Antibody Fv design against a Xanthomonas oryzae glycosyltransferase family 2 protein

Target, possibly a single domain of the protein: MDRPRILHCITVYNGRAFVPPAIESALRLDQQEAQIDVLVLDDASPEPGWSEELSAFCKERGVMYYCTPRNLGIPRNVSLGMLTAVKRGYDYVVISNSDVLYPET

Starting heavy (HC) and light (LC) variable domains, each numbered sequentially: VH: EVQLQQSGAELVRAGSSVKMSCKASGYTDDLYNINWVKQRPGQGLEWIGYIFPEFGDTKYNEKFKGKTTLTVDKSSSTAYMQLRSLTSEDSAVYFCARNDPFTSSNGFDYWGQGTTLTVSS VL: DISMTQGTSSLSARLGDRVTISCRASQDIKNNLNWYQQKPDGTVSLLIYYANKLQSGVPSRFSGSGSGTDYSLTISTLEQEDIATYFCQQGYSYPWTFGGGTKLEIK

Backbone model:
Amino acid sequence: MDRPRILHCITVYNGRAFVPPAIESALRLDQQEAQIDVLVLDDASPEPGWSEELSAFCKERGVMYYCTPRNLGIPRNVSLGMLTAVKRGYDYVVISNSDVLYPET
Amino acid sequence: EVQLQQSGAELVRAGSSVKMSCKASGYTDDLYNINWVKQRPGQGLEWIGYIFPEFGDTKYNEKFKGKTTLTVDKSSSTAYMQLRSLTSEDSAVYFCARNDPFTSSNGFDYWGQGTTLTVSS
Amino acid sequence: DISMTQGTSSLSARLGDRVTISCRASQDIKNNLNWYQQKPDGTVSLLIYYANKLQSGVPSRFSGSGSGTDYSLTISTLEQEDIATYFCQQGYSYPWTFGGGTKLEIK
Repeated sequence: MDRPRILHCITVYNGRAFVPPAIESALRLDQQEAQIDVLVLDDASPEPGWSEELSAFCKERGVMYYCTPRNLGIPRNVSLGMLTAVKRGYDYVVISNSDVLYPET
Repeated sequence: EVQLQQSGAELVRAGSSVKMSCKASGYTDDLYNINWVKQRPGQGLEWIGYIFPEFGDTKYNEKFKGKTTLTVDKSSSTAYMQLRSLTSEDSAVYFCARNDPFTSSNGFDYWGQGTTLTVSS
Repeated sequence: DISMTQGTSSLSARLGDRVTISCRASQDIKNNLNWYQQKPDGTVSLLIYYANKLQSGVPSRFSGSGSGTDYSLTISTLEQEDIATYFCQQGYSYPWTFGGGTKLEIK
């Protein structure tokens, strides 16, 4: 049996200054004991051009990205993250805000 | 195997409405967008919009927003597209196609066979 | 809206030829470029996604290249089954848009 699969969801609303560092910090997490996929959940950030820029940033780094068609709030994004983890066969889900930085270990 | 099975050809009068279907099978989650694409004879492809079946969320190309309504019946895994106030400009083949909204690909990896709509005067 | 231009609406080539189909976007689409094949019977399938990634089950004679605004689809050795119309599509910004198509014929 291989390493457990973890879906790490990062919720986003605007946050141009701190979202990219949070994503890169999540990507540096040690995967020796687990396979970690990152999913960025953008709650229809209103800042012009930001959602397109963030989507491209994620795609360049192999990070999954979803932007709701309109602002639906944090609980809806949390529900989507959990549902995605169940439906796509993840063992665990981690949900965090975009202003969290993780240690590399 | 993933399949998108579309409803049969339609011949309808101008001014009426039509509703066509796209039944999904062969995959186990409802976390794929169902997109609709128009192709007029000898012409290219136009994206109409999508619906996200799990929540019923929709996004429309503004060109089609007053013309179309996208819905889904989750229990039957069937997406629907209604076209209203039909004119000859609506005569086309309509495809449904899925994409995974979460991956780096916004490509439509599976397509239905198409539904031909002919609008008569 | 981002317009997608395929500069050639039809191409004729011989079996075994190397064929290249071009596609230009009206702005940088950050490699969010997909290629589709529509067979004469109307069947549509995905060939290439994200500019250069081969969809599962697609023959390796197909490849994609390009960046920014300029993209290409290449068939290294043309086969009879490759008779089709080829469309590019950008998935960067809504509304998603398609090129006008390039019809490929065998001469």

All structures and outcomes here came from a model's prediction of the interface, not from laboratory measurement.

1. HC L31I + HC Y32I came out behind the starting design in the prediction. In CDR-H1, L31 had rested against target L83, T84 and K87 and made a backbone hydrogen bond to R88. Isoleucine kept only L83 and K87, and I32 lost the tyrosine's faint touch on target R88. HC F102 also lost its backbone pairing with target Y65. The start remained the working design.

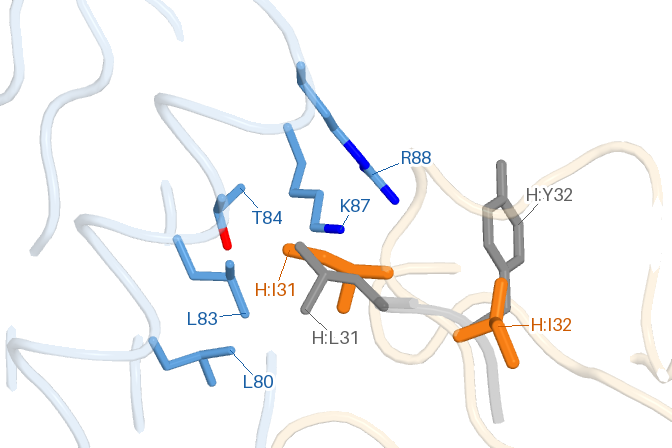
HC L31I + HC Y32I near target L83, T84, K87 and R88, with old side chains gray, new ones orange and target residues blue. In every panel, a dashed line is a polar contact in that particular model; the description keeps to bonds found in a majority of the models.

2. With HC S105Y + LC K30R, predicted affinity was higher. In CDR-H3, S105 had made no lasting contact, whereas tyrosine lay against target K59. In CDR-L1, arginine kept the lysine's contact with target A56 and added a salt bridge to E60, plausibly through its longer reach. Either gain could have mattered, and both edits entered the working design.

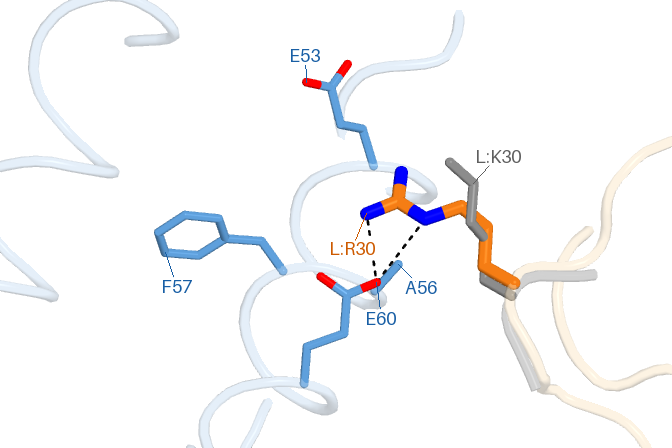
LC K30R beside target E53, A56, F57 and E60.

3. The prediction for LC N32S + LC G91D was about level with the working design. Serine preserved the asparagine's hydrogen bond to target K59 but not its packing, while aspartate in CDR-L3 turned a glancing contact with that lysine into a salt bridge. Losses at target R88 and M64 may have offset this. Neither edit was kept.

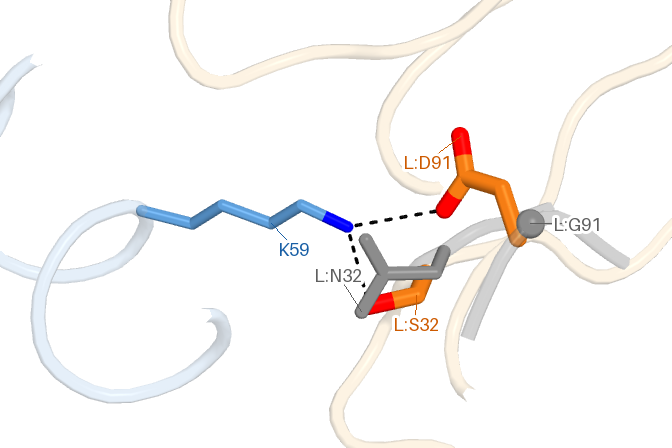
LC N32S + LC G91D around target K59.

4. HC F102L + HC S104K came out ahead in the prediction. F102 had touched target L39, M64, Y66, L80 and R88; the smaller leucine sat against Y66, T84 and R88. Position 104, previously without a stable contact, now laid its lysine along target G62, V63 and M64. CDR-H3 may have fitted better with its contacts spread this way. The working design took both edits.

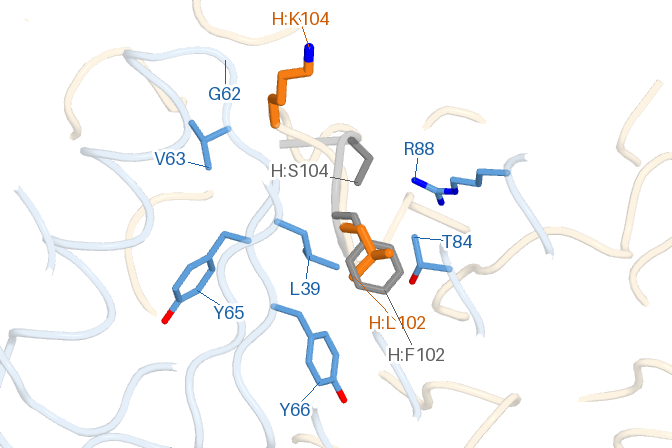
HC F102L + HC S104K with target G62, V63, Y66, T84 and R88.

5. Predicted affinity was much lower for HC L102Y + HC N106Q. Tyrosine held target Y66 and reached L39 and L80, but gave up T84 and R88, while Q106 settled against target K59, which asparagine had only grazed. CDR-H1 lost contacts along target T84, K87 and R88. A hydroxyl may have been costly in this largely nonpolar patch. The candidate was dropped.

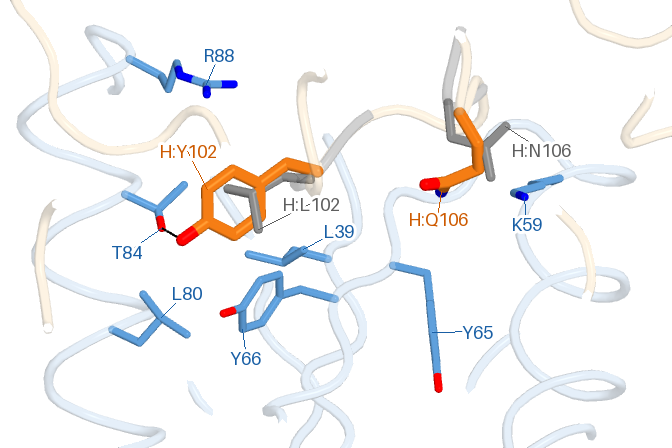
HC L102Y + HC N106Q among target L39, K59, Y66, L80 and T84.

6. The candidate with HC L31I + LC Y92E fell behind in the prediction and was set aside. This time isoleucine retained all of leucine's partners and added target R88, so it did not inevitably cost contacts. LC Y92 had covered target E52 and A56, whereas glutamate held on to nothing. Losing the ring and placing an acid near target E52 offered a plausible explanation.

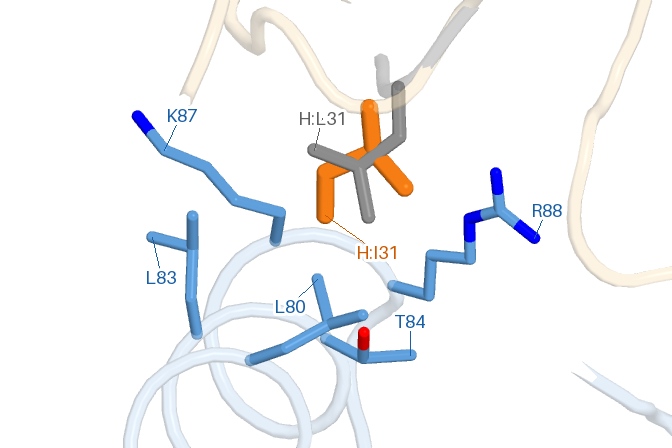
HC L31I against target L83, T84, K87 and R88.

7. HC D57T + HC K104R gave a far lower predicted affinity. In CDR-H2, D57 had made a hydrogen bond to target Y66 and a salt bridge to R76; threonine lost both, touching only P69 and L72. R104 kept the lysine's contacts and added a hydrogen bond to the target G62 backbone, leaving the lost aspartate as the likelier cause. Both edits were discarded.

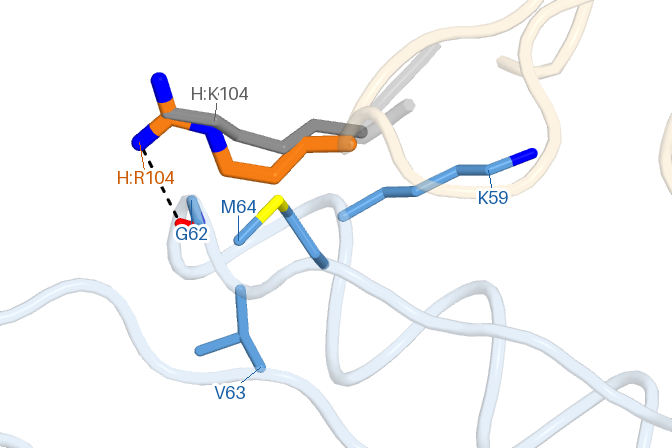
HC K104R alongside target G62, V63 and M64.

8. HC L31S + LC R30N finished far behind in the prediction, and the model could not place the Fv reliably. The edits removed the leucine lying on target L83, T84 and K87 and the arginine paired with target E60. Short polar side chains probably replaced neither role, though their effects could not be separated. The working design stood.

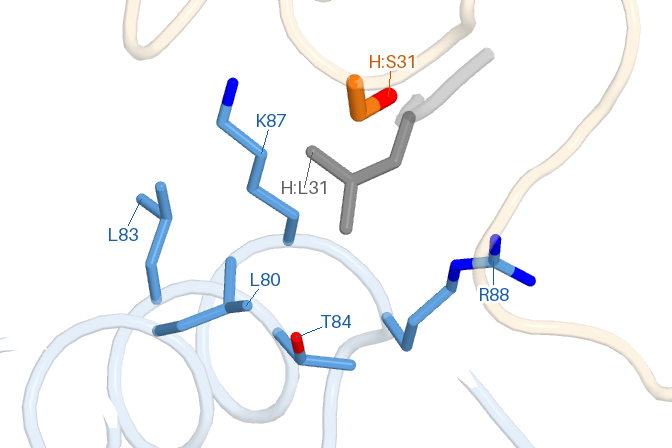
HC L31S with target L83, T84 and K87.

9. For HC F55E + HC D57Y, predicted affinity was lower. Glutamate took over the salt bridge to target R76 but surrendered the phenylalanine's packing on R76, L80 and L83. Y57 touched target P69 and L72 without the aspartate's bonds to Y66 and R76. Relocating the charge apparently did not make up for these losses, and neither edit was retained.

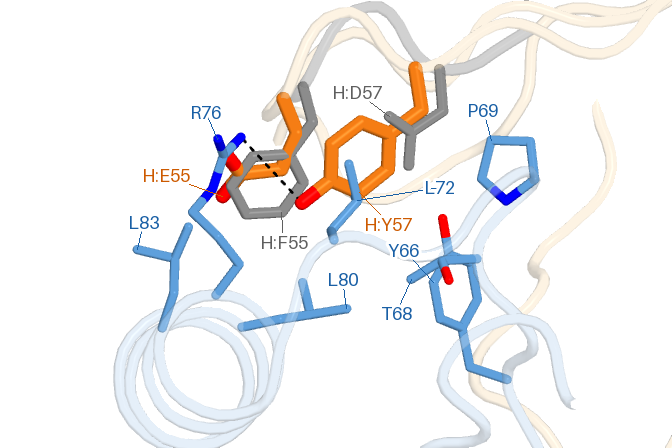
HC F55E + HC D57Y near target P69, L72, R76 and L80.

10. The prediction put HC F52I + LC R30N well behind, with no dependable binding arrangement. In CDR-H2, F52 had lain against target Y66 and L80, while LC R30 had engaged A56 and E60. R30N was shared with candidate 8, which cast suspicion on losing the arginine, but each also changed a hydrophobic contact residue. This pair was dropped too.

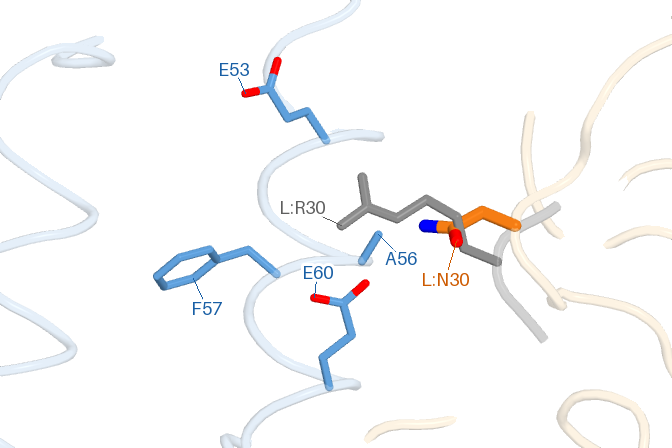
LC R30N with target E53, A56 and E60.

11. LC Y50D + LC Y92S lowered predicted affinity and were not kept. In CDR-L2, aspartate maintained the tyrosine's contact with target K59 and added a salt bridge. S92 only brushed target E52, where tyrosine had covered E52 and A56, and HC D57 lost its bond to target Y66. The new charge pair seemingly did not compensate.

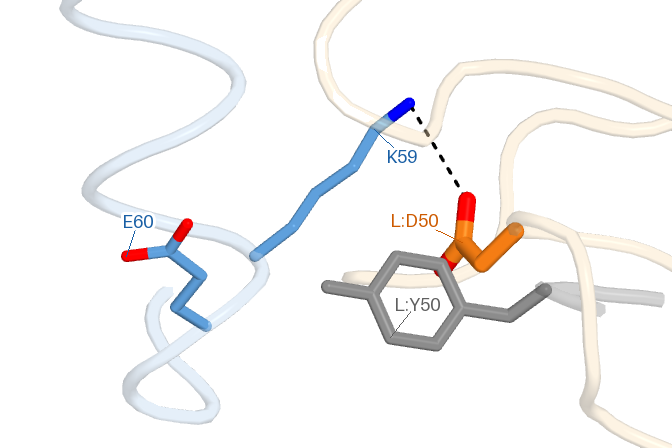
LC Y50D next to target K59 and E60.

12. With HC N99Y + LC N32S, the candidate moved ahead in the prediction. Y99 in CDR-H3 only grazed target K59, where asparagine had made no stable contact, and S32 lost the hydrogen bond to that lysine. Elsewhere, HC D29 regained its salt bridge to target R88, and HC K59 met target P69. The contacts did not clearly explain the gain. Both edits joined the working design.

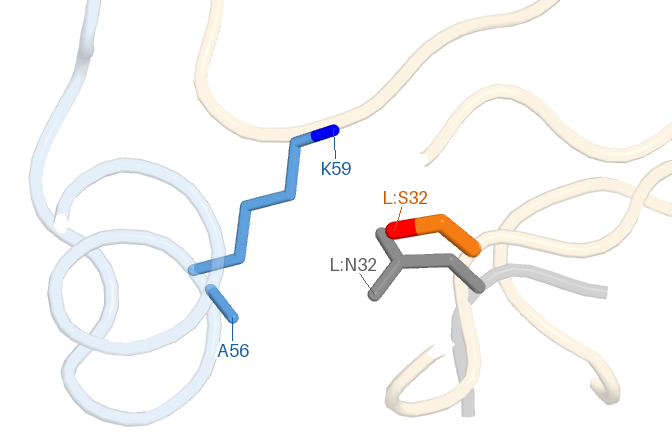
LC N32S near target A56 and K59.

13. Predicted affinity dropped sharply with HC L102Y + LC Y92I. By now L102 sat against target L39, Y66, L80 and T84, with a backbone hydrogen bond to R88; tyrosine lost L80 and that bond. I92 still touched target E52, as Y92 had. Together with candidate 5, this suggested that tyrosine suited position 102 poorly. The edits were left out.

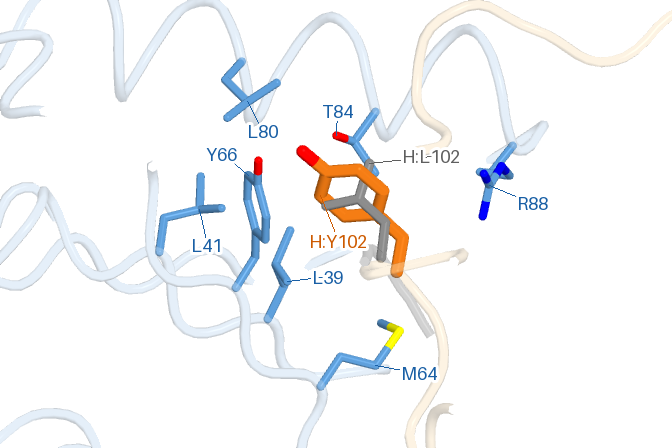
HC L102Y amid target L39, Y66, L80, T84 and R88.

14. HC T28D + LC G91D left predicted affinity essentially unchanged. D28 in CDR-H1 just reached target K87, where threonine had no lasting contact, and D91 skimmed target K59 as glycine had. Neither acid formed a salt bridge, and neither was adopted.

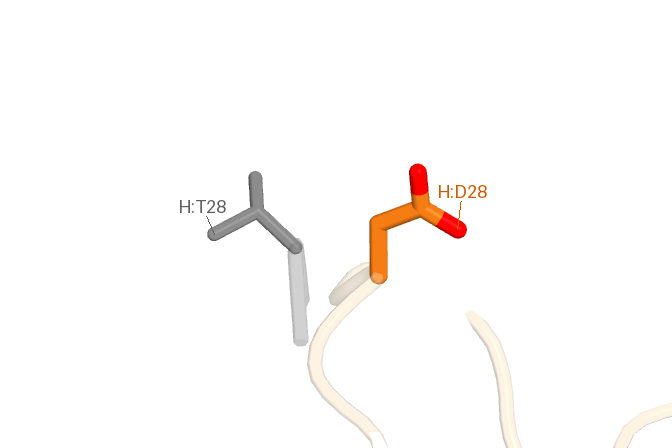
HC T28D, with no target residue close enough to show.

15. HC Y32H + LC S93R came out about even in the prediction. Histidine lost the tyrosine's marginal contact with target R88. In CDR-L3, arginine replaced the serine's hydrogen bond to target E52 with a salt bridge, perhaps an equal trade. The working design stayed as it was.

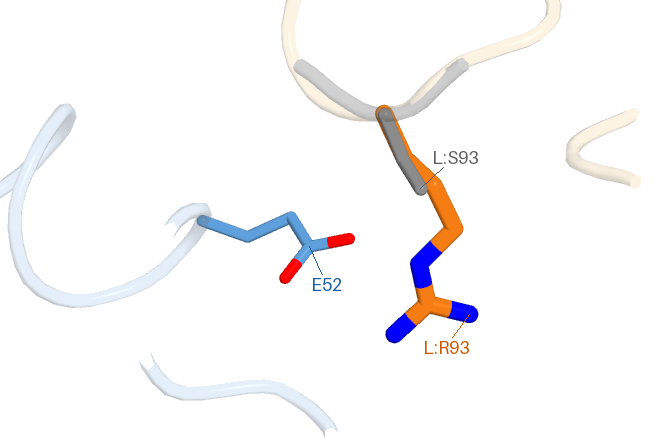
LC S93R facing target E52.

16. Predicted affinity held roughly steady for HC F55Y + HC L102F, which were not carried forward. Y55 kept target L80 and exchanged R76 for L72, while HC D57 switched its salt bridge from target R76 to R70. F102 matched the leucine's packing, though not its backbone bond to target R88. Tolerance of phenylalanine suggested that tyrosine's trouble at 102 lay in its hydroxyl rather than its ring.

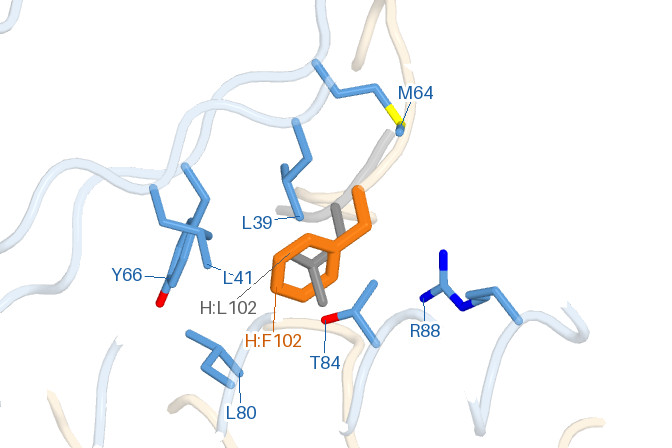
HC L102F with target L39, Y66, L80 and T84.

17. The prediction showed little difference for HC K104T + LC G91E. Threonine touched target G62 and V63 where lysine had touched G62 and M64, so a positive charge seemed dispensable there. E91 turned the glycine's slight contact with target K59 into a salt bridge, without net benefit to the candidate. Neither edit was taken up.

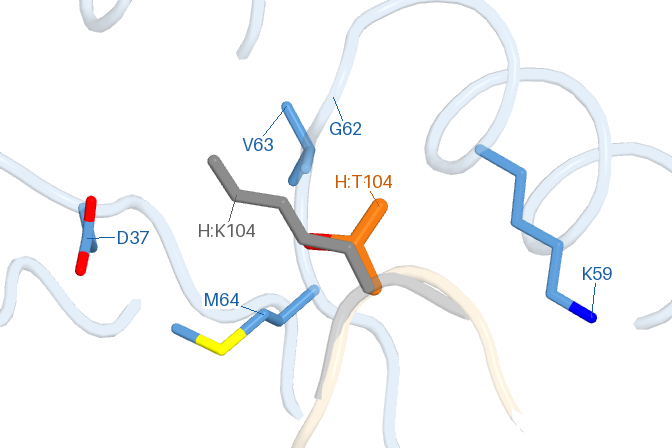
HC K104T beside target G62, V63 and M64.

18. HC D29N + HC Y99K landed far behind in the prediction, without a trustworthy placement on the target. D29 had lain against target K87 and formed a salt bridge with R88, which neutral asparagine could not make. K99 put a positive charge where tyrosine had grazed target K59. Either could have been responsible, and both were discarded.

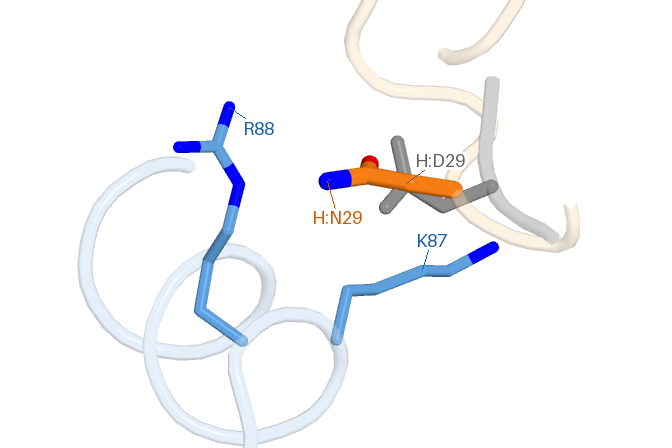
HC D29N with target K87 and R88.

Candidate 12 was the best overall, with a confidently modelled interface and far higher predicted affinity than the start. It carried HC N99Y + HC F102L + HC S104K + HC S105Y + LC K30R + LC N32S.

Final sequences: VH: EVQLQQSGAELVRAGSSVKMSCKASGYTDDLYNINWVKQRPGQGLEWIGYIFPEFGDTKYNEKFKGKTTLTVDKSSSTAYMQLRSLTSEDSAVYFCARYDPLTKYNGFDYWGQGTTLTVSS VL: DISMTQGTSSLSARLGDRVTISCRASQDIRNSLNWYQQKPDGTVSLLIYYANKLQSGVPSRFSGSGSGTDYSLTISTLEQEDIATYFCQQGYSYPWTFGGGTKLEIK

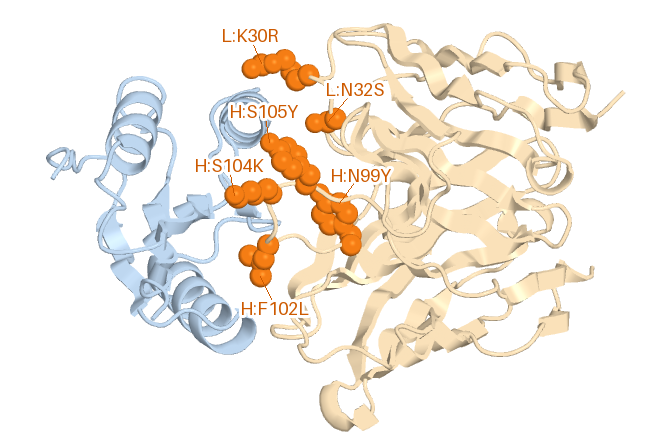
The final complex, with the target pale blue, the binder pale orange and side chains that differ from the start as orange spheres.

Because edits came in pairs, preferences at single positions remained inferences. The predictions favored nonpolar cover for target L39, Y66, L80 and T84, centred on leucine or phenylalanine at HC 102 and supported by HC P101, F52 and an aromatic residue at HC 55. They also favored keeping HC L31 against target K87.

Around that patch, the favored design matched charges: HC D29 and D100 with target R88, HC D57 with target R76, and LC R30 with target E53 and E60. Tyrosines at HC 105 and LC 50 lay against target K59, and LC Y92 against target E52. HC Y99 and LC S32 arrived together with a gain despite little direct contact, while HC 104 and LC 93 tolerated alternatives.

The predictions argued against tyrosine at HC 102, asparagine at LC 30, and replacing HC D29, L31, D57 or LC Y92. Candidates that added acids near target K59 never came out ahead, even when a salt bridge formed.